# Editing a minibinder against a DUF6527 family protein

The target is a DUF6527 family protein from unclassified Deinococcus.

Target sequence: MTGPYPLIVAELLPGRENDPVQLRLPDGRVLDMGGAPIGTAFEIPQDSPQLQYWYRLRSAEYDRDHAASRGMYLIKVPCGLWFSPDKHVTPVTGVPADRHGWTVTGTLEDLTVSPSVAMNAGHEFGWHGWIGVNGTPPGRLSRDLDGRPF

Starting binder: MSLTELQYEAAREYIEKRFPGYDVDTLRILSDEEAEEYTDDEDAKVLVAKSKDGKNAFTAFAKPNGELIIMVNVGGSQGIDFLNVNKNSRR

Folding the sequences together gives this model.
Amino acid sequence: MTGPYPLIVAELLPGRENDPVQLRLPDGRVLDMGGAPIGTAFEIPQDSPQLQYWYRLRSAEYDRDHAASRGMYLIKVPCGLWFSPDKHVTPVTGVPADRHGWTVTGTLEDLTVSPSVAMNAGHEFGWHGWIGVNGTPPGRLSRDLDGRPF
Amino acid sequence: MSLTELQYEAAREYIEKRFPGYDVDTLRILSDEEAEEYTDDEDAKVLVAKSKDGKNAFTAFAKPNGELIIMVNVGGSQGIDFLNVNKNSRR
């Protein structure tokens, strides 16, 4: 299937630090994040033990810049990677910090993210697309803008 | 092969197939002392690699349950993926 892809709003299930990260989809299926379909998305709670590695890799700079970040999202984009539309998720050498992130509106059901999302965009297995803007309805992921077949 | 060795080989293959801008020959398992900067979980191993231009990092957490949590920088954002070595045995 090619885009636009609906976001599939999932619930992060409770678990311990070394438990698999499991999601409940709207149709009732329980899946690991690795097996979730394209478009699966969820809101990361502030203190999820099974995502502790994710929280710790968010640098101290990220925590300061976001002032106790809330409502973080993880979204499985069409190339199969999970994307977080937060500001300053990862510093990029030579790019000012105020240009590292996205403007996010809505909830996952009607999400918009601006500017475009480029995940490994120079590579065959990447994705470059829109979320909820520029002809892509809110709460959806566009097909790839750079000619990939998804 | 040990679980850690299987996870290392899975990470190596992943980089080769998905991330040609990364230098797979820099992929290494961190010492326990080095890994402390990444996680408090003494049972997990940390794998790192660098991009060929040296500006970006690949990090993976090899959990004792067989899960490999991949965190890679791609064009100013962090891409996250998950592999399960036990479910993806090549046998």

All structures here are modelled, so every binding effect is a prediction rather than a measurement.

## G76D

Q: Binder loop residue G76 grazes target T90, V92 and W102. Is G76D predicted to be affinity-enhancing, affinity-reducing or neutral relative to the starting binder?

A: Affinity-enhancing in the model, so this mutant becomes the reference, the best design so far. D76 only brushes target V89 and W102. Binder Q78 gains a hydrogen bond to target T90, while binder N73 stops packing there. The benefit may be indirect, since aspartate makes a loop less flexible than glycine does.

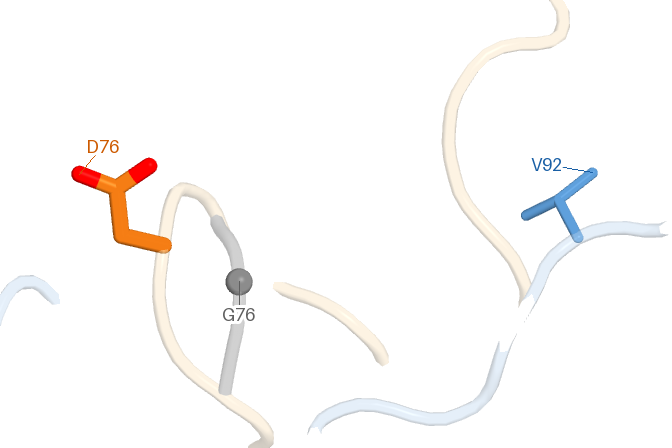
G76D near target V92, with the old side chain gray, the new one orange and target residues blue. The close-ups each come from a single predicted structure, whose polar contacts are dashed; the text follows the consensus of the predictions, so the two can differ.

## A44V

Q: Binder loop residue A44 lightly touches target Y53. Does A44V give better predicted affinity than the reference has?

A: No, poorer predicted affinity, and A44 stays. V44 grazes target N18 instead. Binder D41 and K63 leave target Y53 and hydrogen-bond to target N18 and D19, respectively. The branched side chain may push this region away from a useful aromatic surface.

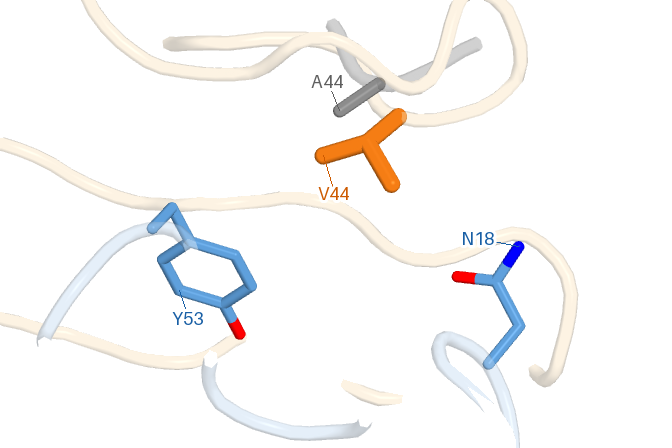
A44V with target N18 and Y53.

## T59Y

Q: T59, on binder strand 2, just reaches target T90. How would you characterise the modelled impact of T59Y on the bound state?

A: The modelled bound state is destabilised, so T59 remains. Y59 merely skims target V92. Contacts appear elsewhere, but binder T39 and D41 lose hold of target Y53. The large ring probably disturbs the fit without finding a pocket.

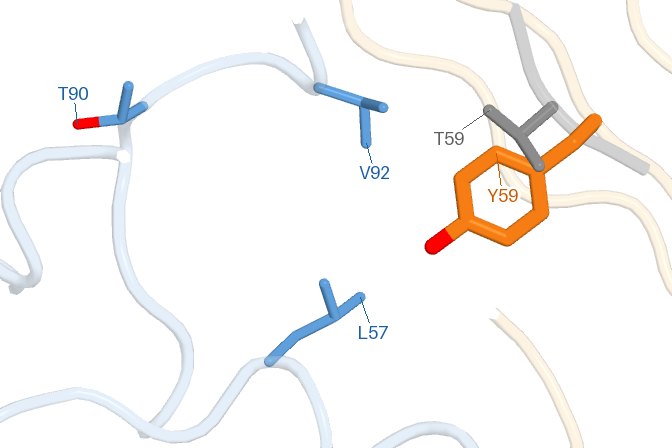
T59Y with target L57, T90 and V92.

## Q78H

Q: Q78, on binder strand 4, hydrogen-bonds to target T90. What is the predicted net effect on binding when the reference receives Q78H?

A: A net loss in predicted binding, so Q78 is kept. H78 rests against target K87 and H88 but lacks the bond to T90. Glutamine's flexible amide seems to suit this polar patch better than a rigid ring.

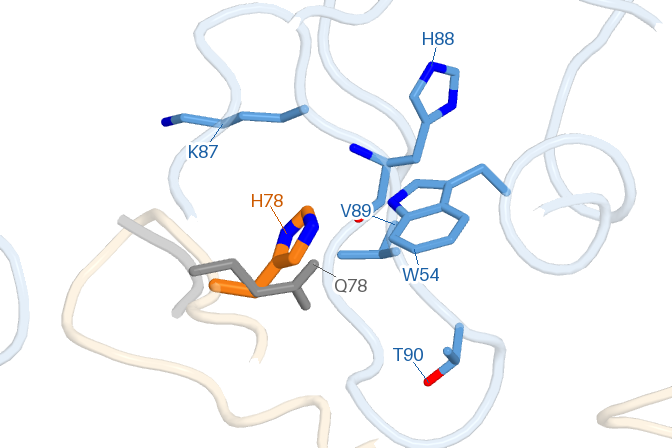
Q78H with target W54, K87, H88, V89 and T90.

## D81P

Q: D81, on binder strand 4, lies against target L81. Is D81P expected to enhance affinity, reduce it or be neutral?

A: It sharply reduces predicted affinity and is dropped. P81 still meets target L81, but hydrogen bonds vanish between binder R18 and target C79 and between binder D41 and target Y53. Proline lacks a backbone NH and likely distorts the strand, right beside the backbone pairing of binder I80 with target W82.

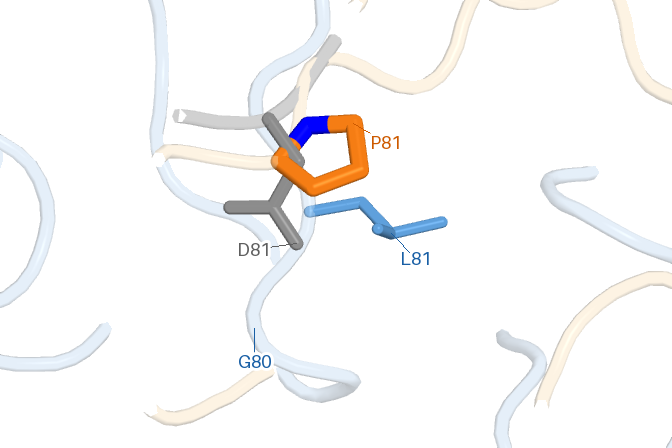
D81P with target G80 and L81.

## M71D

Q: M71, on binder strand 3, packs against target W54. Does M71D improve on the reference's predicted affinity?

A: No, predicted affinity is poorer, and M71 stays. D71 still contacts W54 and forms a salt bridge with target K87, while binder Q78 loses its bond to target T90. The ion pair probably cannot repay the cost of shielding a charge from water beside tryptophan.

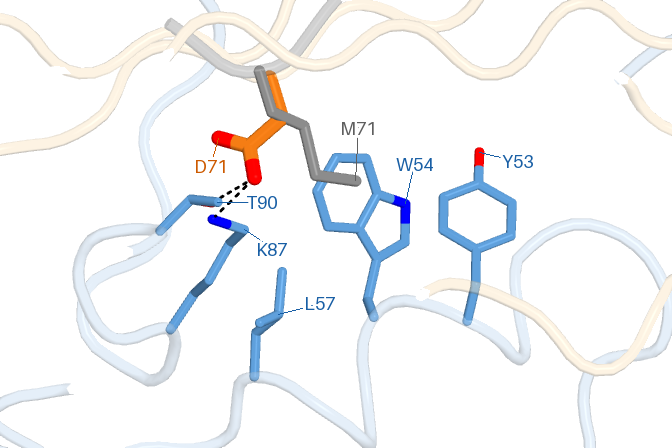
M71D with target Y53, W54, L57, K87 and T90.

## G75L

Q: Binder loop residue G75 has no stable contact with the target. How does G75L affect the modelled bound state?

A: The bound state is predicted to be destabilised, so the edit is discarded. L75 finds no lasting partner either, and the contacts do not explain the decline.

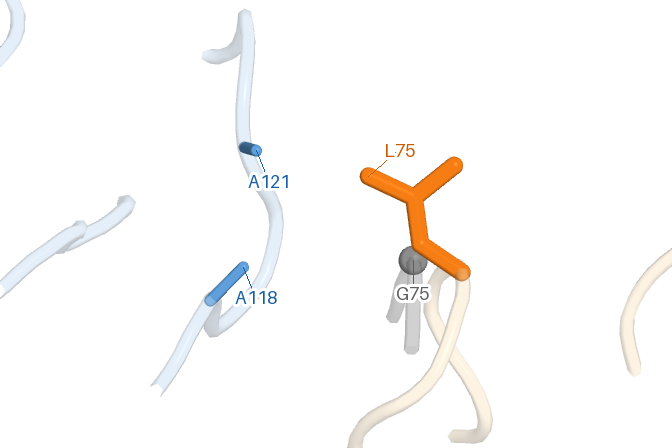
G75L with target A118 and A121.

## G79L

Q: G79, on binder strand 4, sits lightly against target L81, W82 and M119. What net effect on binding is predicted for G79L?

A: A large predicted loss, leaving the reference unchanged. The mutant cannot be placed reliably on the target. Glycine may let the strand approach so closely that leucine has no room.

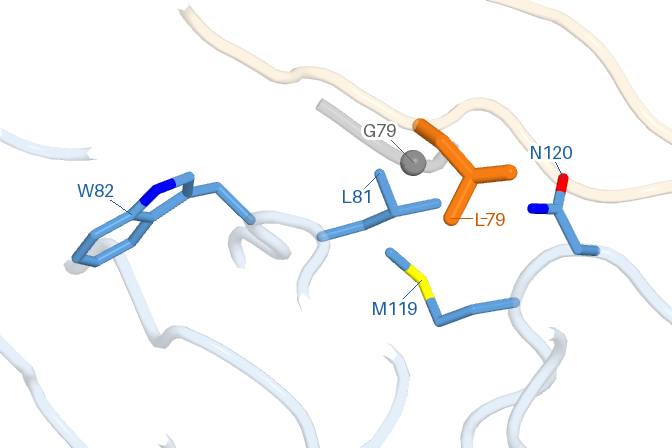
G79L with target L81, W82, M119 and N120.

## G79Y

Q: G79Y puts an aromatic ring at the same binder position, where glycine grazes target L81, W82 and M119. Is it predicted to be affinity-enhancing, affinity-reducing or neutral?

A: Strongly affinity-reducing in the model, so G79 remains. Again no dependable binding arrangement emerges. With aliphatic and aromatic side chains faring alike, crowding is the likely cause.

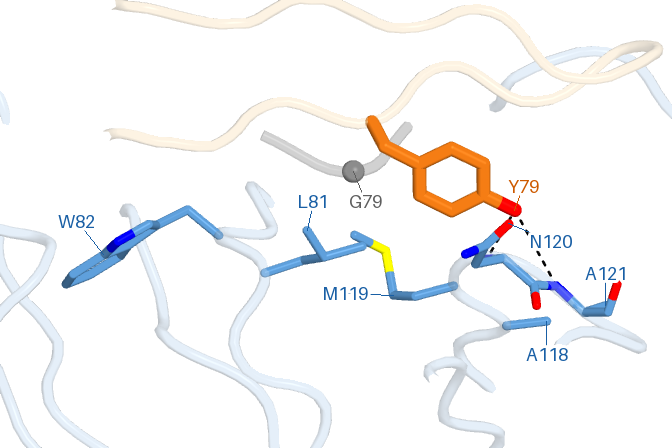
G79Y with target L81, W82, A118, M119, N120 and A121.

## M71F

Q: Binder M71 rests on target W54 from strand 3. Does M71F give better predicted affinity than the reference has?

A: Yes, far better predicted affinity, and this mutant is the new reference. F71 keeps the W54 contact as the binder shifts position. Binder D41 and K63 stop packing on target Y53, and binder V74 leaves target M119. Together with M71D, this suggests that the site prefers a nonpolar side chain, with a rigid ring fitting tryptophan especially well.

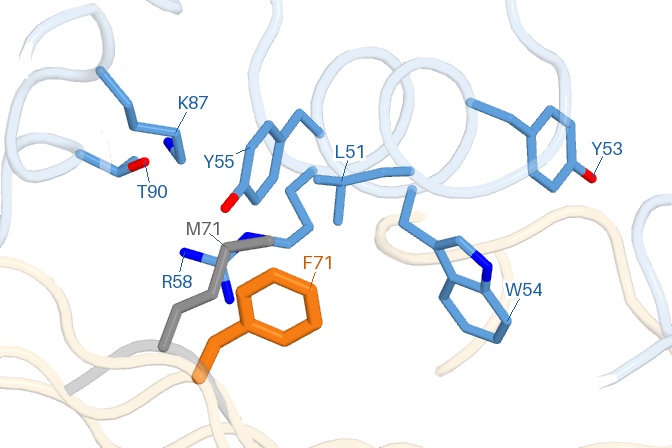
M71F with target L51, Y53, W54, Y55, R58, K87 and T90.

## G75D

Q: In the current reference, binder loop residue G75 grazes target V89. How would you characterise the modelled impact of G75D on the bound state?

A: The modelled bound state is stabilised, and the edit joins the reference. D75 packs against target A118 and hydrogen-bonds to the backbone of target N120 and A121, while binder V74 returns to target M119. A short carboxylate can accept bonds from backbone NH groups, which may explain why it helps where leucine did not.

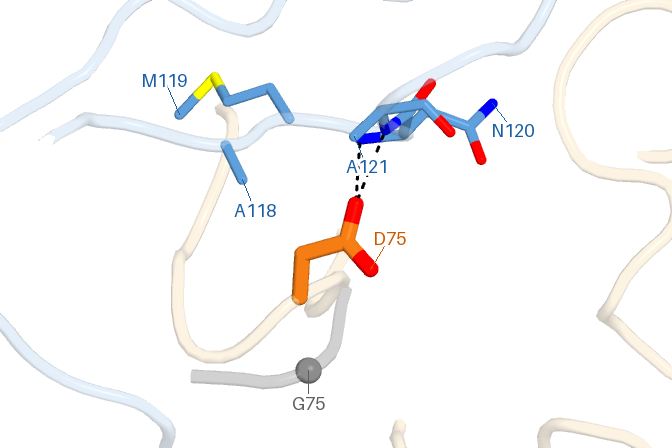
G75D with target A118, M119, N120 and A121.

## N56K

Q: Binder loop residue N56 makes glancing contact with target V89. What is the predicted net effect of N56K on binding?

A: Essentially no net effect is predicted, so N56 stays. K56 only brushes target V92. Neither side chain engages much, suggesting a peripheral position.

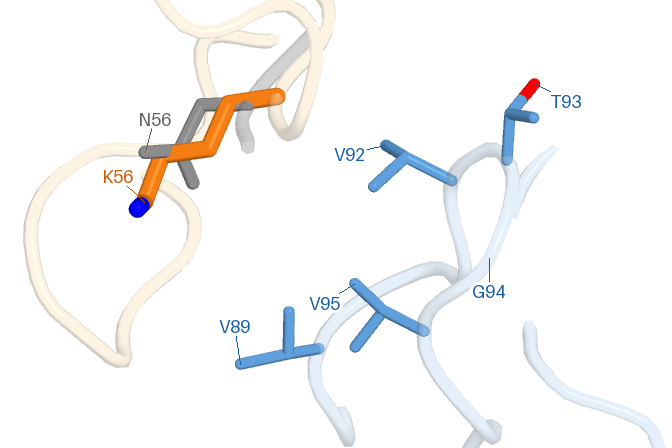
N56K with target V89, V92, T93, G94 and V95.

## D75K

Q: Binder loop residue D75 meets target A118 and bonds to the backbone of target N120 and A121. Is D75K expected to enhance affinity, reduce it or be neutral?

A: It greatly reduces predicted affinity, so D75 is retained. K75 scarcely reaches A121, the backbone bonds disappear, and binder I69 leaves target Y53. Lysine's ammonium group cannot accept hydrogen bonds, which fits the idea that this site rewards an acceptor.

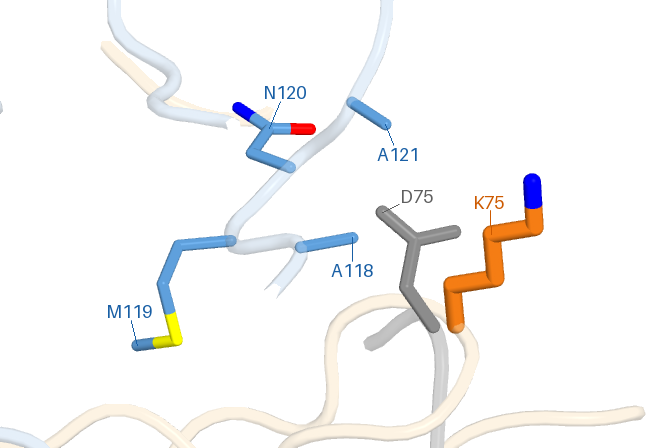
D75K with target A118, M119, N120 and A121.

## P20L

Q: Binder loop residue P20 lies against target H123. Does P20L improve on the reference's predicted affinity?

A: No, predicted affinity is much poorer, and P20 stays. L20 makes no steady target contact. Binder R18 and F19 both lose target N120, and binder F82 loses target G34. Proline likely shapes the turn after helix 1, holding its neighbours in place.

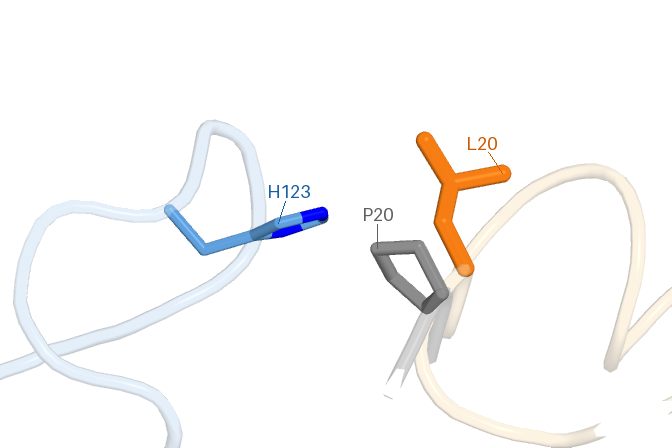
P20L with target H123.

## E67A

Q: E67, on binder strand 3, lightly touches target P20. How does E67A affect the modelled bound state?

A: The bound state is predicted to be destabilised, so E67 is kept. A67 does not engage the target. Binder F71 loses target L57, although binder I69 and I80 gain packing on target W54 and W82, respectively. These mixed changes offer no clear explanation.

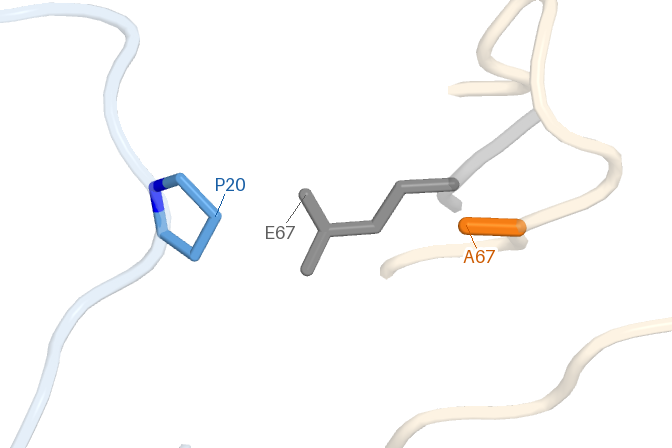
E67A with target P20.

## The final design

The best design carries G76D, M71F and G75D. Its predicted binding is far better than the starting binder's, and its interface is modelled with confidence.

Final binder: MSLTELQYEAAREYIEKRFPGYDVDTLRILSDEEAEEYTDDEDAKVLVAKSKDGKNAFTAFAKPNGELIIFVNVDDSQGIDFLNVNKNSRR

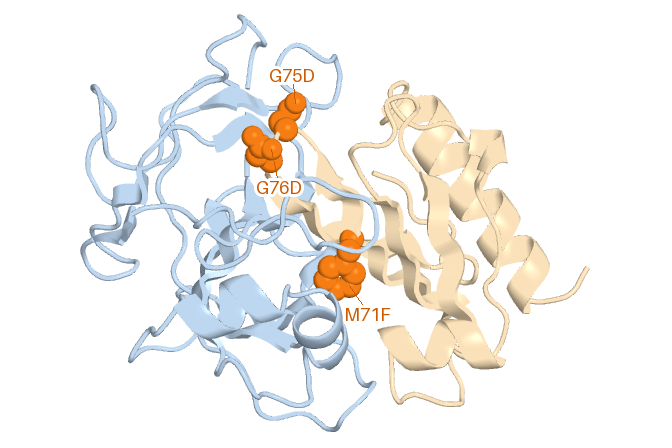
The final complex, with the target pale blue, the binder pale orange and side chains that differ from the start as orange spheres.

## What this target wants

The predictions favor an aromatic side chain at binder position 71, where phenylalanine covers target Y53, W54 and L57. Binder T39, D41, F61 and I69 also gather around Y53, and binder D40 pairs with target R56, though none of these was edited.

Along strand 4, binder I80 pairs with the backbone of target W82, and binder F82 rests on target M33, G34 and W82. The models favor glycine at binder position 79, glutamine over histidine at 78, and no proline at 81.

Near target A118 to A121, they favor a short hydrogen-bond acceptor at binder position 75, with aspartate also preferred to glycine at 76. Proline at binder position 20 meets target H123 and appears to keep binder R18 and F19 against target N120.

The predictions argue against bulk at binder positions 44, 59 and 79, aspartate at 71, leucine or lysine at 75, leucine at 20 and alanine at 67.